# Mutating a minibinder against a Hymenobacter DUF2314 domain-containing protein

Target sequence: MRYCLCLLLAAFLATPVLGQQPVPASIAALVGQLEQNADEKLPEAPLKEARRTFAQTRQRYSRGLPPGSQLYLTAQILNEAAVPEPVVVRVASWEAGRVVGHIVRLHSDGTSVAAAPAEFEEAAVLDWALLRPNGSEEGNHLGKFLELEERLAALSDH

Starting binder, 90 residues: MRTLEFKGEIYELDEDYVKKEDDEPYMIFENKEEDIVIIAFLVDGELELAINSLDPKGPMTKEEEKEYLKGIKKENKEKIKEIFKELGLI

All structures here are computer models, and every binding outcome is predicted from them rather than measured.

## Candidate 1: V43P and L49K

After V43P and L49K, predicted affinity is lower than for the template, meaning the best design so far, here the starting binder. On neighboring binder strands, V43 rests against target R63 and L49 grazes target Q59. The variant has no reliable pose. Proline removes a backbone NH and lysine puts charge at a hydrophobic position, so either could unsettle the sheet.

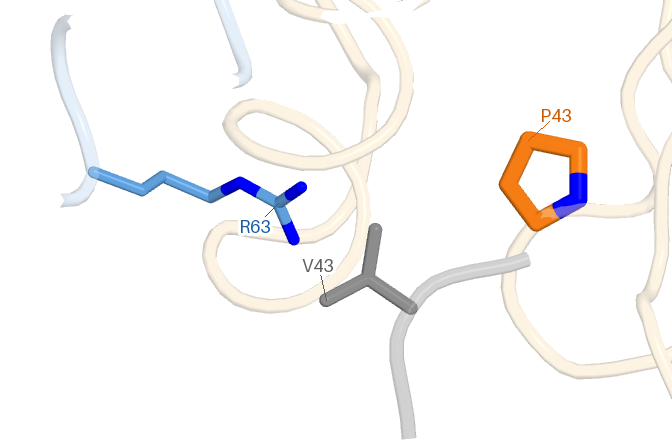
V43P near target R63, with the variant overlaid on the earlier pose; old side chains are gray, new ones orange and target residues blue. Only one of the repeated predictions is pictured each time, with dashes for its possible hydrogen bonds; the discussion ignores those that don't recur across predictions.

## Candidate 2: I39T

I39T renders the binder more potent in the prediction. I39, on binder strand 4, lies against target Q56, whereas threonine only brushes target R52 and A55. The binder shifts, giving up the E24 salt bridge to target R60 and the N52 hydrogen bond to the backbone of target R51. These losses don't explain the gain, though a smaller, still beta-branched residue may seat better against the helix. I39T enters the template.

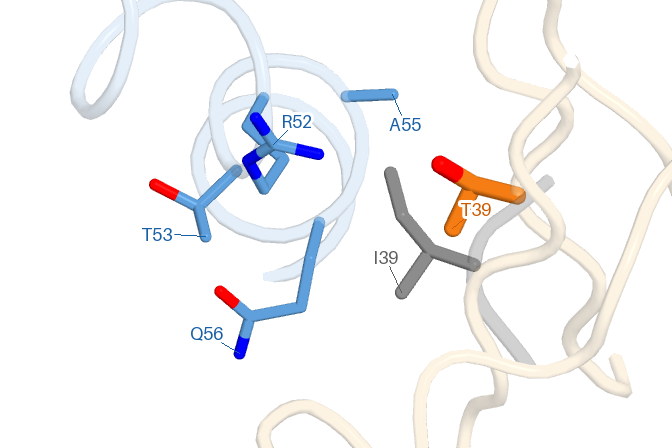
I39T with target R52, T53, A55 and Q56.

## Candidate 3: Y26T and I28N

Computed binding strength for the Y26T/I28N variant seems lower than for the template. Both positions are on binder strand 3, where Y26 leans on target Q56 and I28 on target R52. No dependable pose emerges. Shrinking the ring and making the isoleucine polar may strip away too much packing surface, but the two effects can't be separated here.

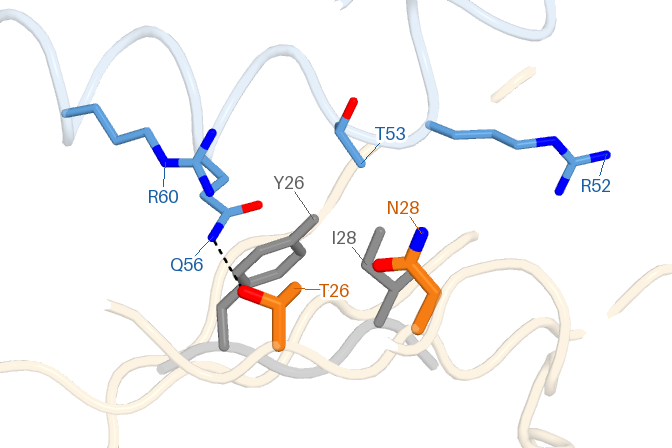
I28N and Y26T with target R52, T53, Q56 and R60.

## Candidate 4: V43Y

After V43Y, expected affinity is about the same. In the current pose, this strand 4 valine only skims target Q59, while tyrosine reaches target R63. Aromatic rings often lie well against arginine, but this contact brings no clear benefit, so the template keeps valine.

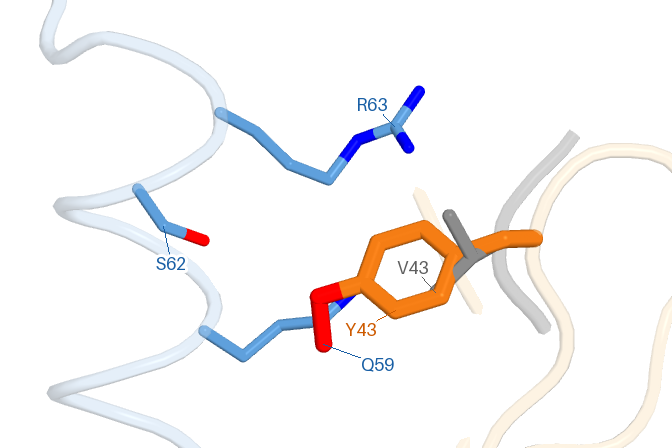
V43Y with target Q59, S62 and R63.

## Candidate 5: Y17K and D22N

Y17K with D22N renders the binder far less potent in the model. Y17, in a binder loop, hydrogen-bonds to target E49 and nestles against target E49, R52 and T53. D22 has no lasting contact. The variant can't be placed with confidence. I suspect the missing ring, since lysine offers no flat face and brings positive charge near target R52, but D22N may contribute.

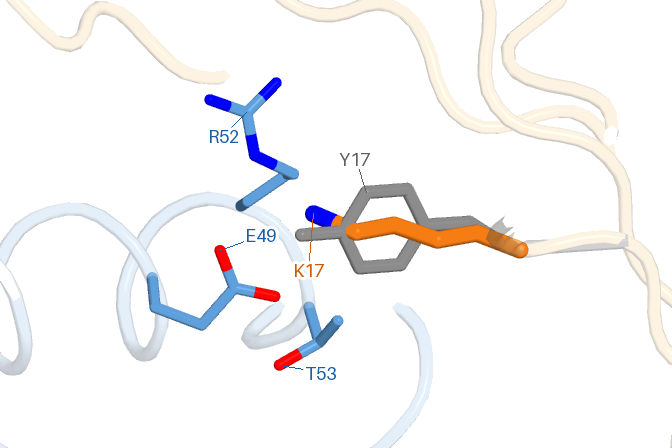
Y17K with target E49, R52 and T53, the variant overlaid on the earlier pose.

## Candidate 6: K74E

Predicted binding strength for the K74E variant seems level with the template. Neither lysine nor glutamate at this spot on binder helix 2 keeps any contact with the target, which probably explains why reversing the charge matters so little. K74 stays.

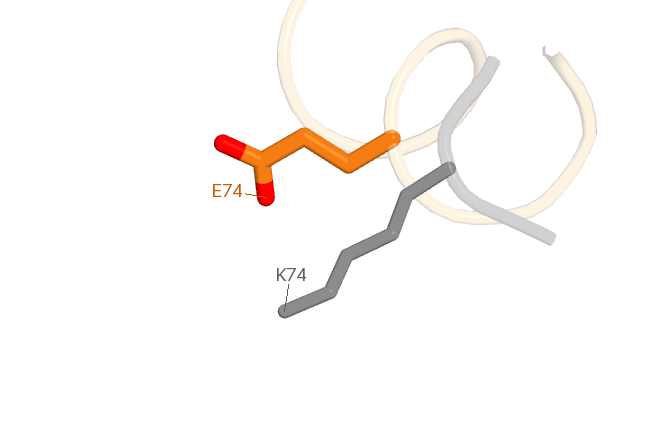
K74E, with no target residue near enough to draw.

## Candidate 7: E30K and V37E

After E30K and V37E, modeled affinity is lower. Binder E30, on strand 3, forms a salt bridge with target R52, which V37 on strand 4 lightly touches. The pair leaves the pose uncertain. Lysine would turn that attraction into repulsion, and the new glutamate apparently can't compensate, or does harm of its own.

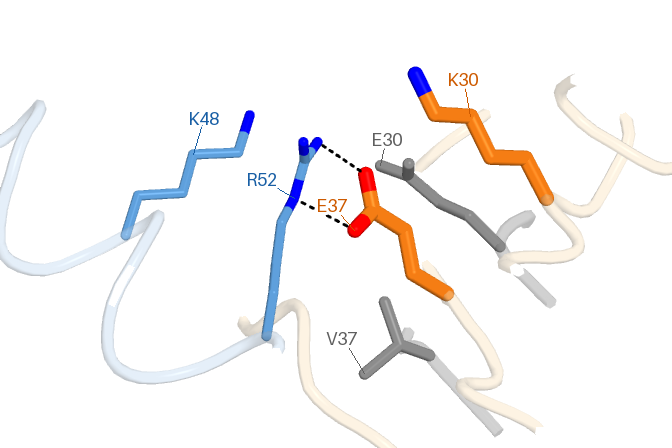
V37E and E30K with target K48 and R52.

## Candidate 8: Y26T and E46K

Y26T with E46K renders the binder far more potent, as computed. At binder position 26, tyrosine's packing on target Q56 becomes a threonine hydrogen bond. Position 46, on strand 5, has no stable contact before or after. The pose moves: binder E24 also hydrogen-bonds to target Q56, and binder K19 pairs with target E138 while nearing the like-charged R60. Binder D35 loses its bridge to target K48.

The shorter residue may allow a better approach, though neither mutation is tested alone. The contrast with candidate 3 suggests that I28N hurts there, that E46K helps here, or both. Y26T and E46K join the template.

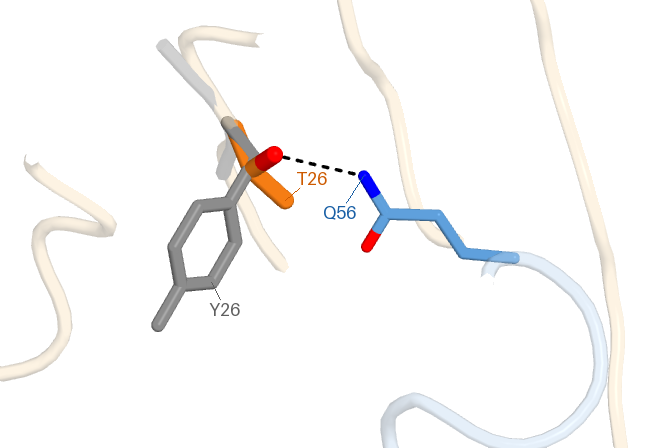
Y26T with target Q56, the old binder overlaid on the new pose.

## Candidate 9: K57D and G58K

Binding strength for the K57D/G58K variant is predicted to be higher than for the template. Both original loop residues graze target A123. Afterward, D57 sits near target E44, a like charge, and K58 has no persistent partner, so local contacts don't explain the improvement.

The accompanying change in pose might. Binder Y17 regains its hydrogen bond to target E49 and its packing on target R52, and binder E24 hydrogen-bonds to target Q59. Salt bridges from binder D14 to target R52 and binder K19 to target E138 disappear, as does K19's repulsion with target R60. Both mutations are carried forward.

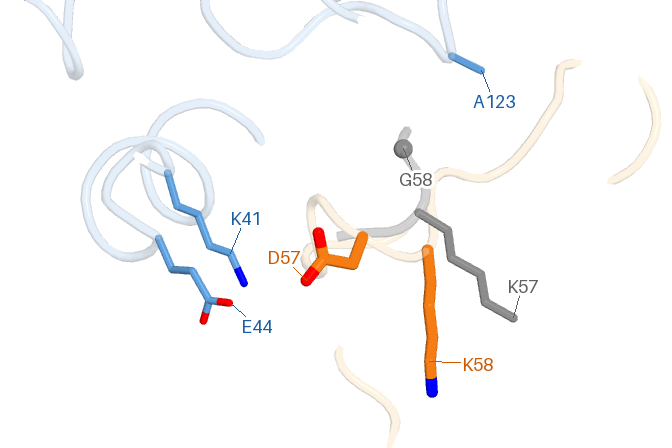
K57D and G58K with target K41, E44 and A123.

## Candidate 10: E21D and F41P

After E21D and F41P, predicted affinity is far lower. Binder loop residue E21 bridges to target R60, despite lying near target E138, and F41 on strand 4 covers target A55, Q56 and Q59. Neither replacement holds a contact, and the binder slips, losing Y17's hold on target E49 and R52. Aspartate may be too short, while proline removes the ring and probably distorts the strand.

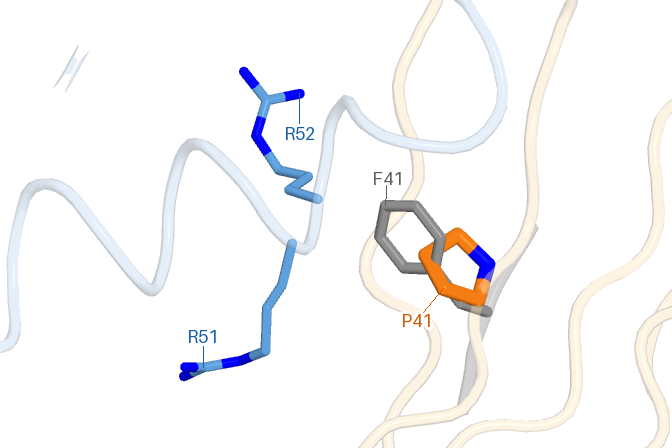
F41P with target R51 and R52, the old binder overlaid on the new pose.

## Candidate 11: P56L and K62E

P56L with K62E is expected to render the binder less potent. Binder loop residue P56 sits against target L47 and R51, and leucine extends that to target E44 and K48. On binder helix 1, K62 rests on target G97 near the like-charged R58, whereas glutamate just brushes target A96. Binder D35 and L54 both let go of target K48. The loop may need proline's rigidity more than extra bulk, although K62E could also be responsible.

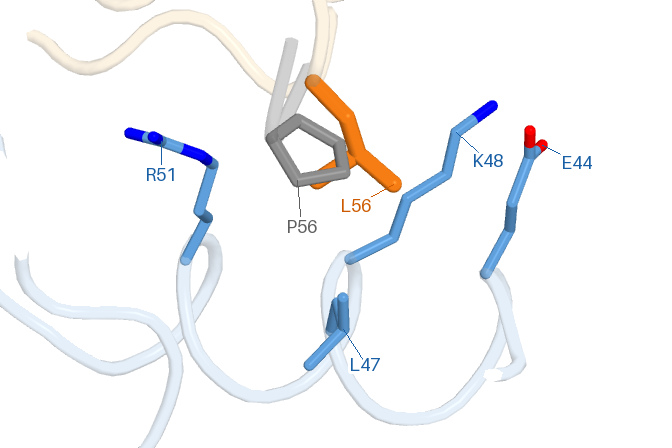
P56L with target E44, L47, K48 and R51.

## Candidate 12: D55E

Modeled binding strength for the D55E variant seems far lower than for the template. Binder D55 makes only glancing contact with target R51, and glutamate makes nothing steady. Farther off, binder Y17 releases target E49 and R52, while binder D14 and E24 gain bridges to target R52 and R60. That is a large effect for one methylene, so I infer that aspartate helps shape this loop.

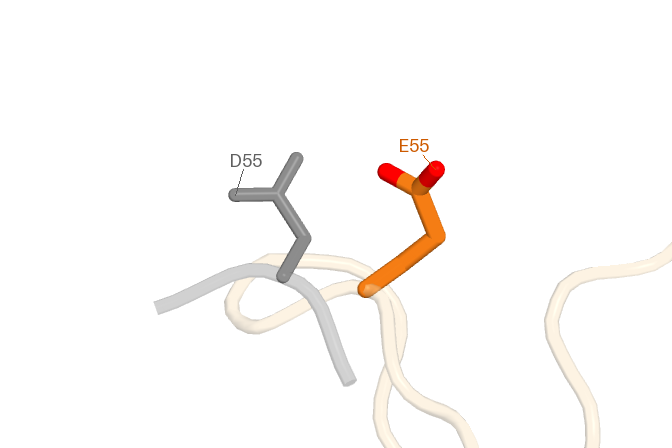
D55E, with no target residue in drawing range.

## Candidate 13: E21Q and E65I

After E21Q and E65I, computed affinity is far lower. Binder Q21 trades the salt bridge to target R60 for packing on target R60 and E138 and hydrogen bonds to target R132 and E138. On binder helix 1, E65 bridges to target R58 near the like-charged E122, but isoleucine makes no lasting contact. Binder Y17 again leaves target E49 and R52. Neutral contacts seem a poor substitute for charge pairing with these arginines.

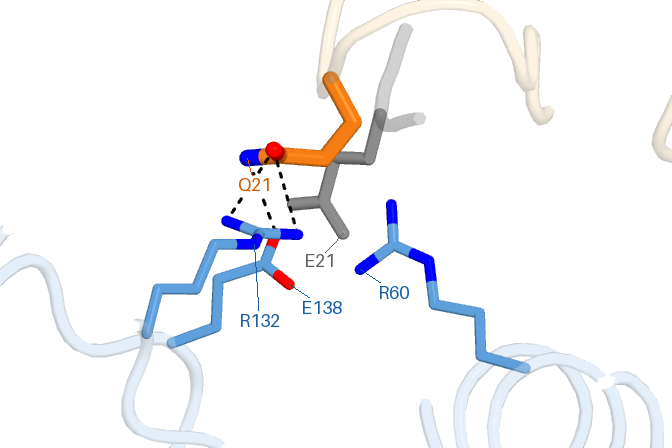
E21Q with target R60, R132 and E138, the old binder overlaid on the new pose.

## Candidate 14: T39K

T39K renders the binder far less potent in the prediction. Binder T39 now fits against target A55, and lysine yields no trustworthy pose. A long, positive side chain probably has little room here and would lie near target R52. Along with I39T, this suggests a preference for something compact and uncharged.

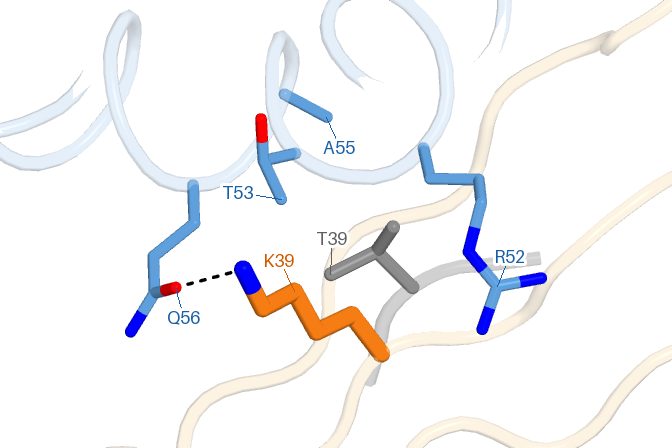
T39K with target R52, T53, A55 and Q56.

## Candidate 15: N52D and D55S

Expected binding strength for the N52D/D55S variant seems far lower than for the template. Binder N52, on strand 5, hydrogen-bonds to the backbone of target R51, while aspartate pairs with target R58 instead. S55 loses the light touch on target R51, and binder Y17 switches its hydrogen bond from target E49 to Q56. Aspartate lacks asparagine's donor group, but given D55E, replacing D55 could also account for the drop.

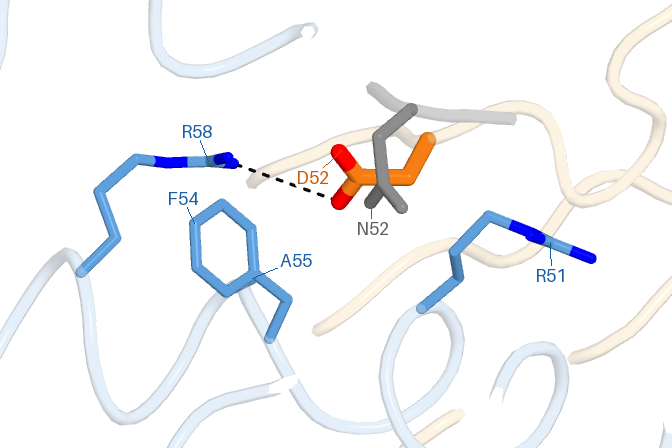
N52D with target R51, F54, A55 and R58.

## Candidate 16: D14S and A50G

After D14S and A50G, predicted affinity is lower. Binder loop residue D14 grazes target R52, and serine doesn't. On strand 5, A50 skims target A55 and R58, with glycine keeping only A55. Binder T39 also lifts off target A55, and binder Y17 off target T53. Glycine may loosen the sheet, or the lost negative charge may matter near target R52.

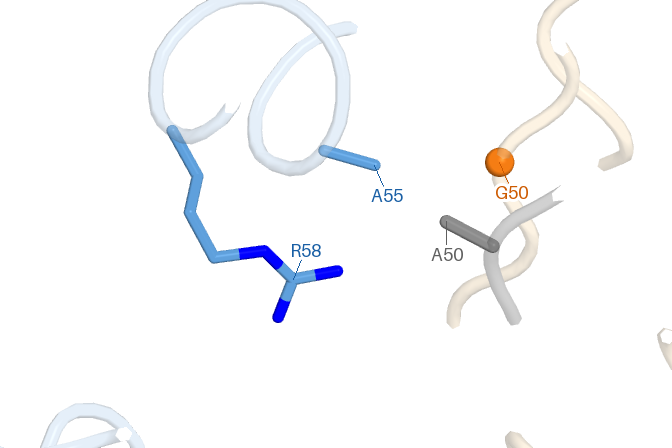
A50G with target A55 and R58.

## Candidate 17: P59D

P59D renders the binder far less potent, according to the model. Binder loop residue P59 lies against target A123, whereas aspartate forms a salt bridge with target R51. The pose shifts, pulling binder P56 off target L47 and binder Y17 off target E49 and R52. The new charge pair apparently can't replace proline's packing and restraint on the loop.

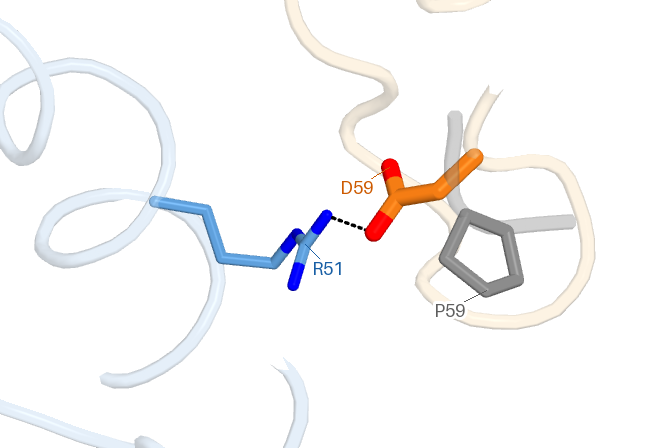
P59D with target R51, the old binder overlaid on the new pose.

## Candidate 18: L54R and E65D

Computed binding strength for the L54R/E65D variant seems lower than for the template. Binder loop residue L54 tucks among target K48, R51 and R52, and binder E65 pairs with target R58. The variant adopts a different pose in which neither replacement keeps a contact. Arginine is plausibly repelled by that basic cluster, and aspartate may fall short of target R58.

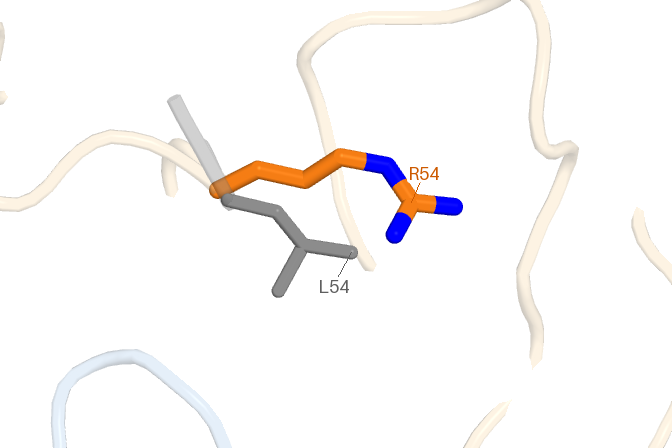
L54R, with the old binder overlaid on the new pose and no target residue close enough to draw.

## The best design and what the target wants

Candidate 9 is the best overall, carrying Y26T, I39T, E46K, K57D and G58K. It is predicted to bind far better than the start, with a confidently modeled interface.

Final sequence: MRTLEFKGEIYELDEDYVKKEDDEPTMIFENKEEDIVITAFLVDGKLELAINSLDPDKPMTKEEEKEYLKGIKKENKEKIKEIFKELGLI

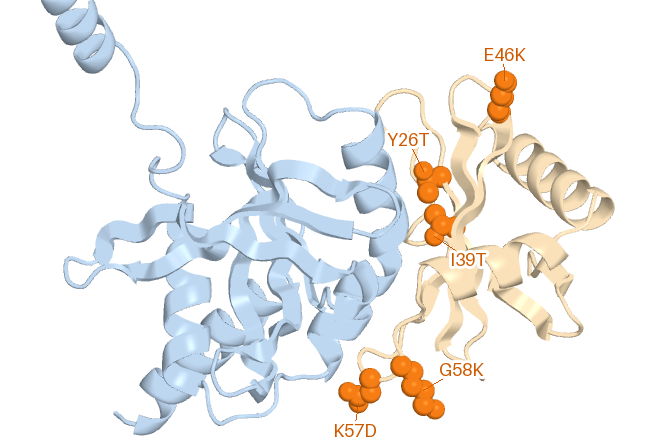
The final complex, with the target pale blue, the binder pale orange and side chains that differ from the start as orange spheres.

The predictions favor a binder that lays a sheet against the target's basic helical surface and surrounds it with acidic residues. Binder E21, E24, E30, D35 and E65 pair with target R60, R63, R52, K48 and R58, respectively. At positions 21 and 65, every candidate that shortens or neutralizes glutamate fares worse, though always alongside another mutation.

For packing, the models favor a compact threonine at binder position 39 against target A55, aromatic F41 beside it, and hydrophobic I28 and L54 against target R52. T26 suits target Q56, at least with E46K present. Binder Y17 supplies a ring for target R52 and T53 and a hydroxyl for target E49, and its hold loosens in many of the steepest predicted declines. The stretch from binder N52 to P59 appears to want a hydrogen-bond donor at 52, aspartate at 55 and prolines at 56 and 59. Positions 43 and 74 tolerate tyrosine and glutamate, respectively.

The predictions argue against new positive charges facing target R52, against proline or glycine in the contacting strands, and against trading established packing for a new salt bridge. The evidence is firmest for T39, D55 and P59, where single mutations isolate the effect.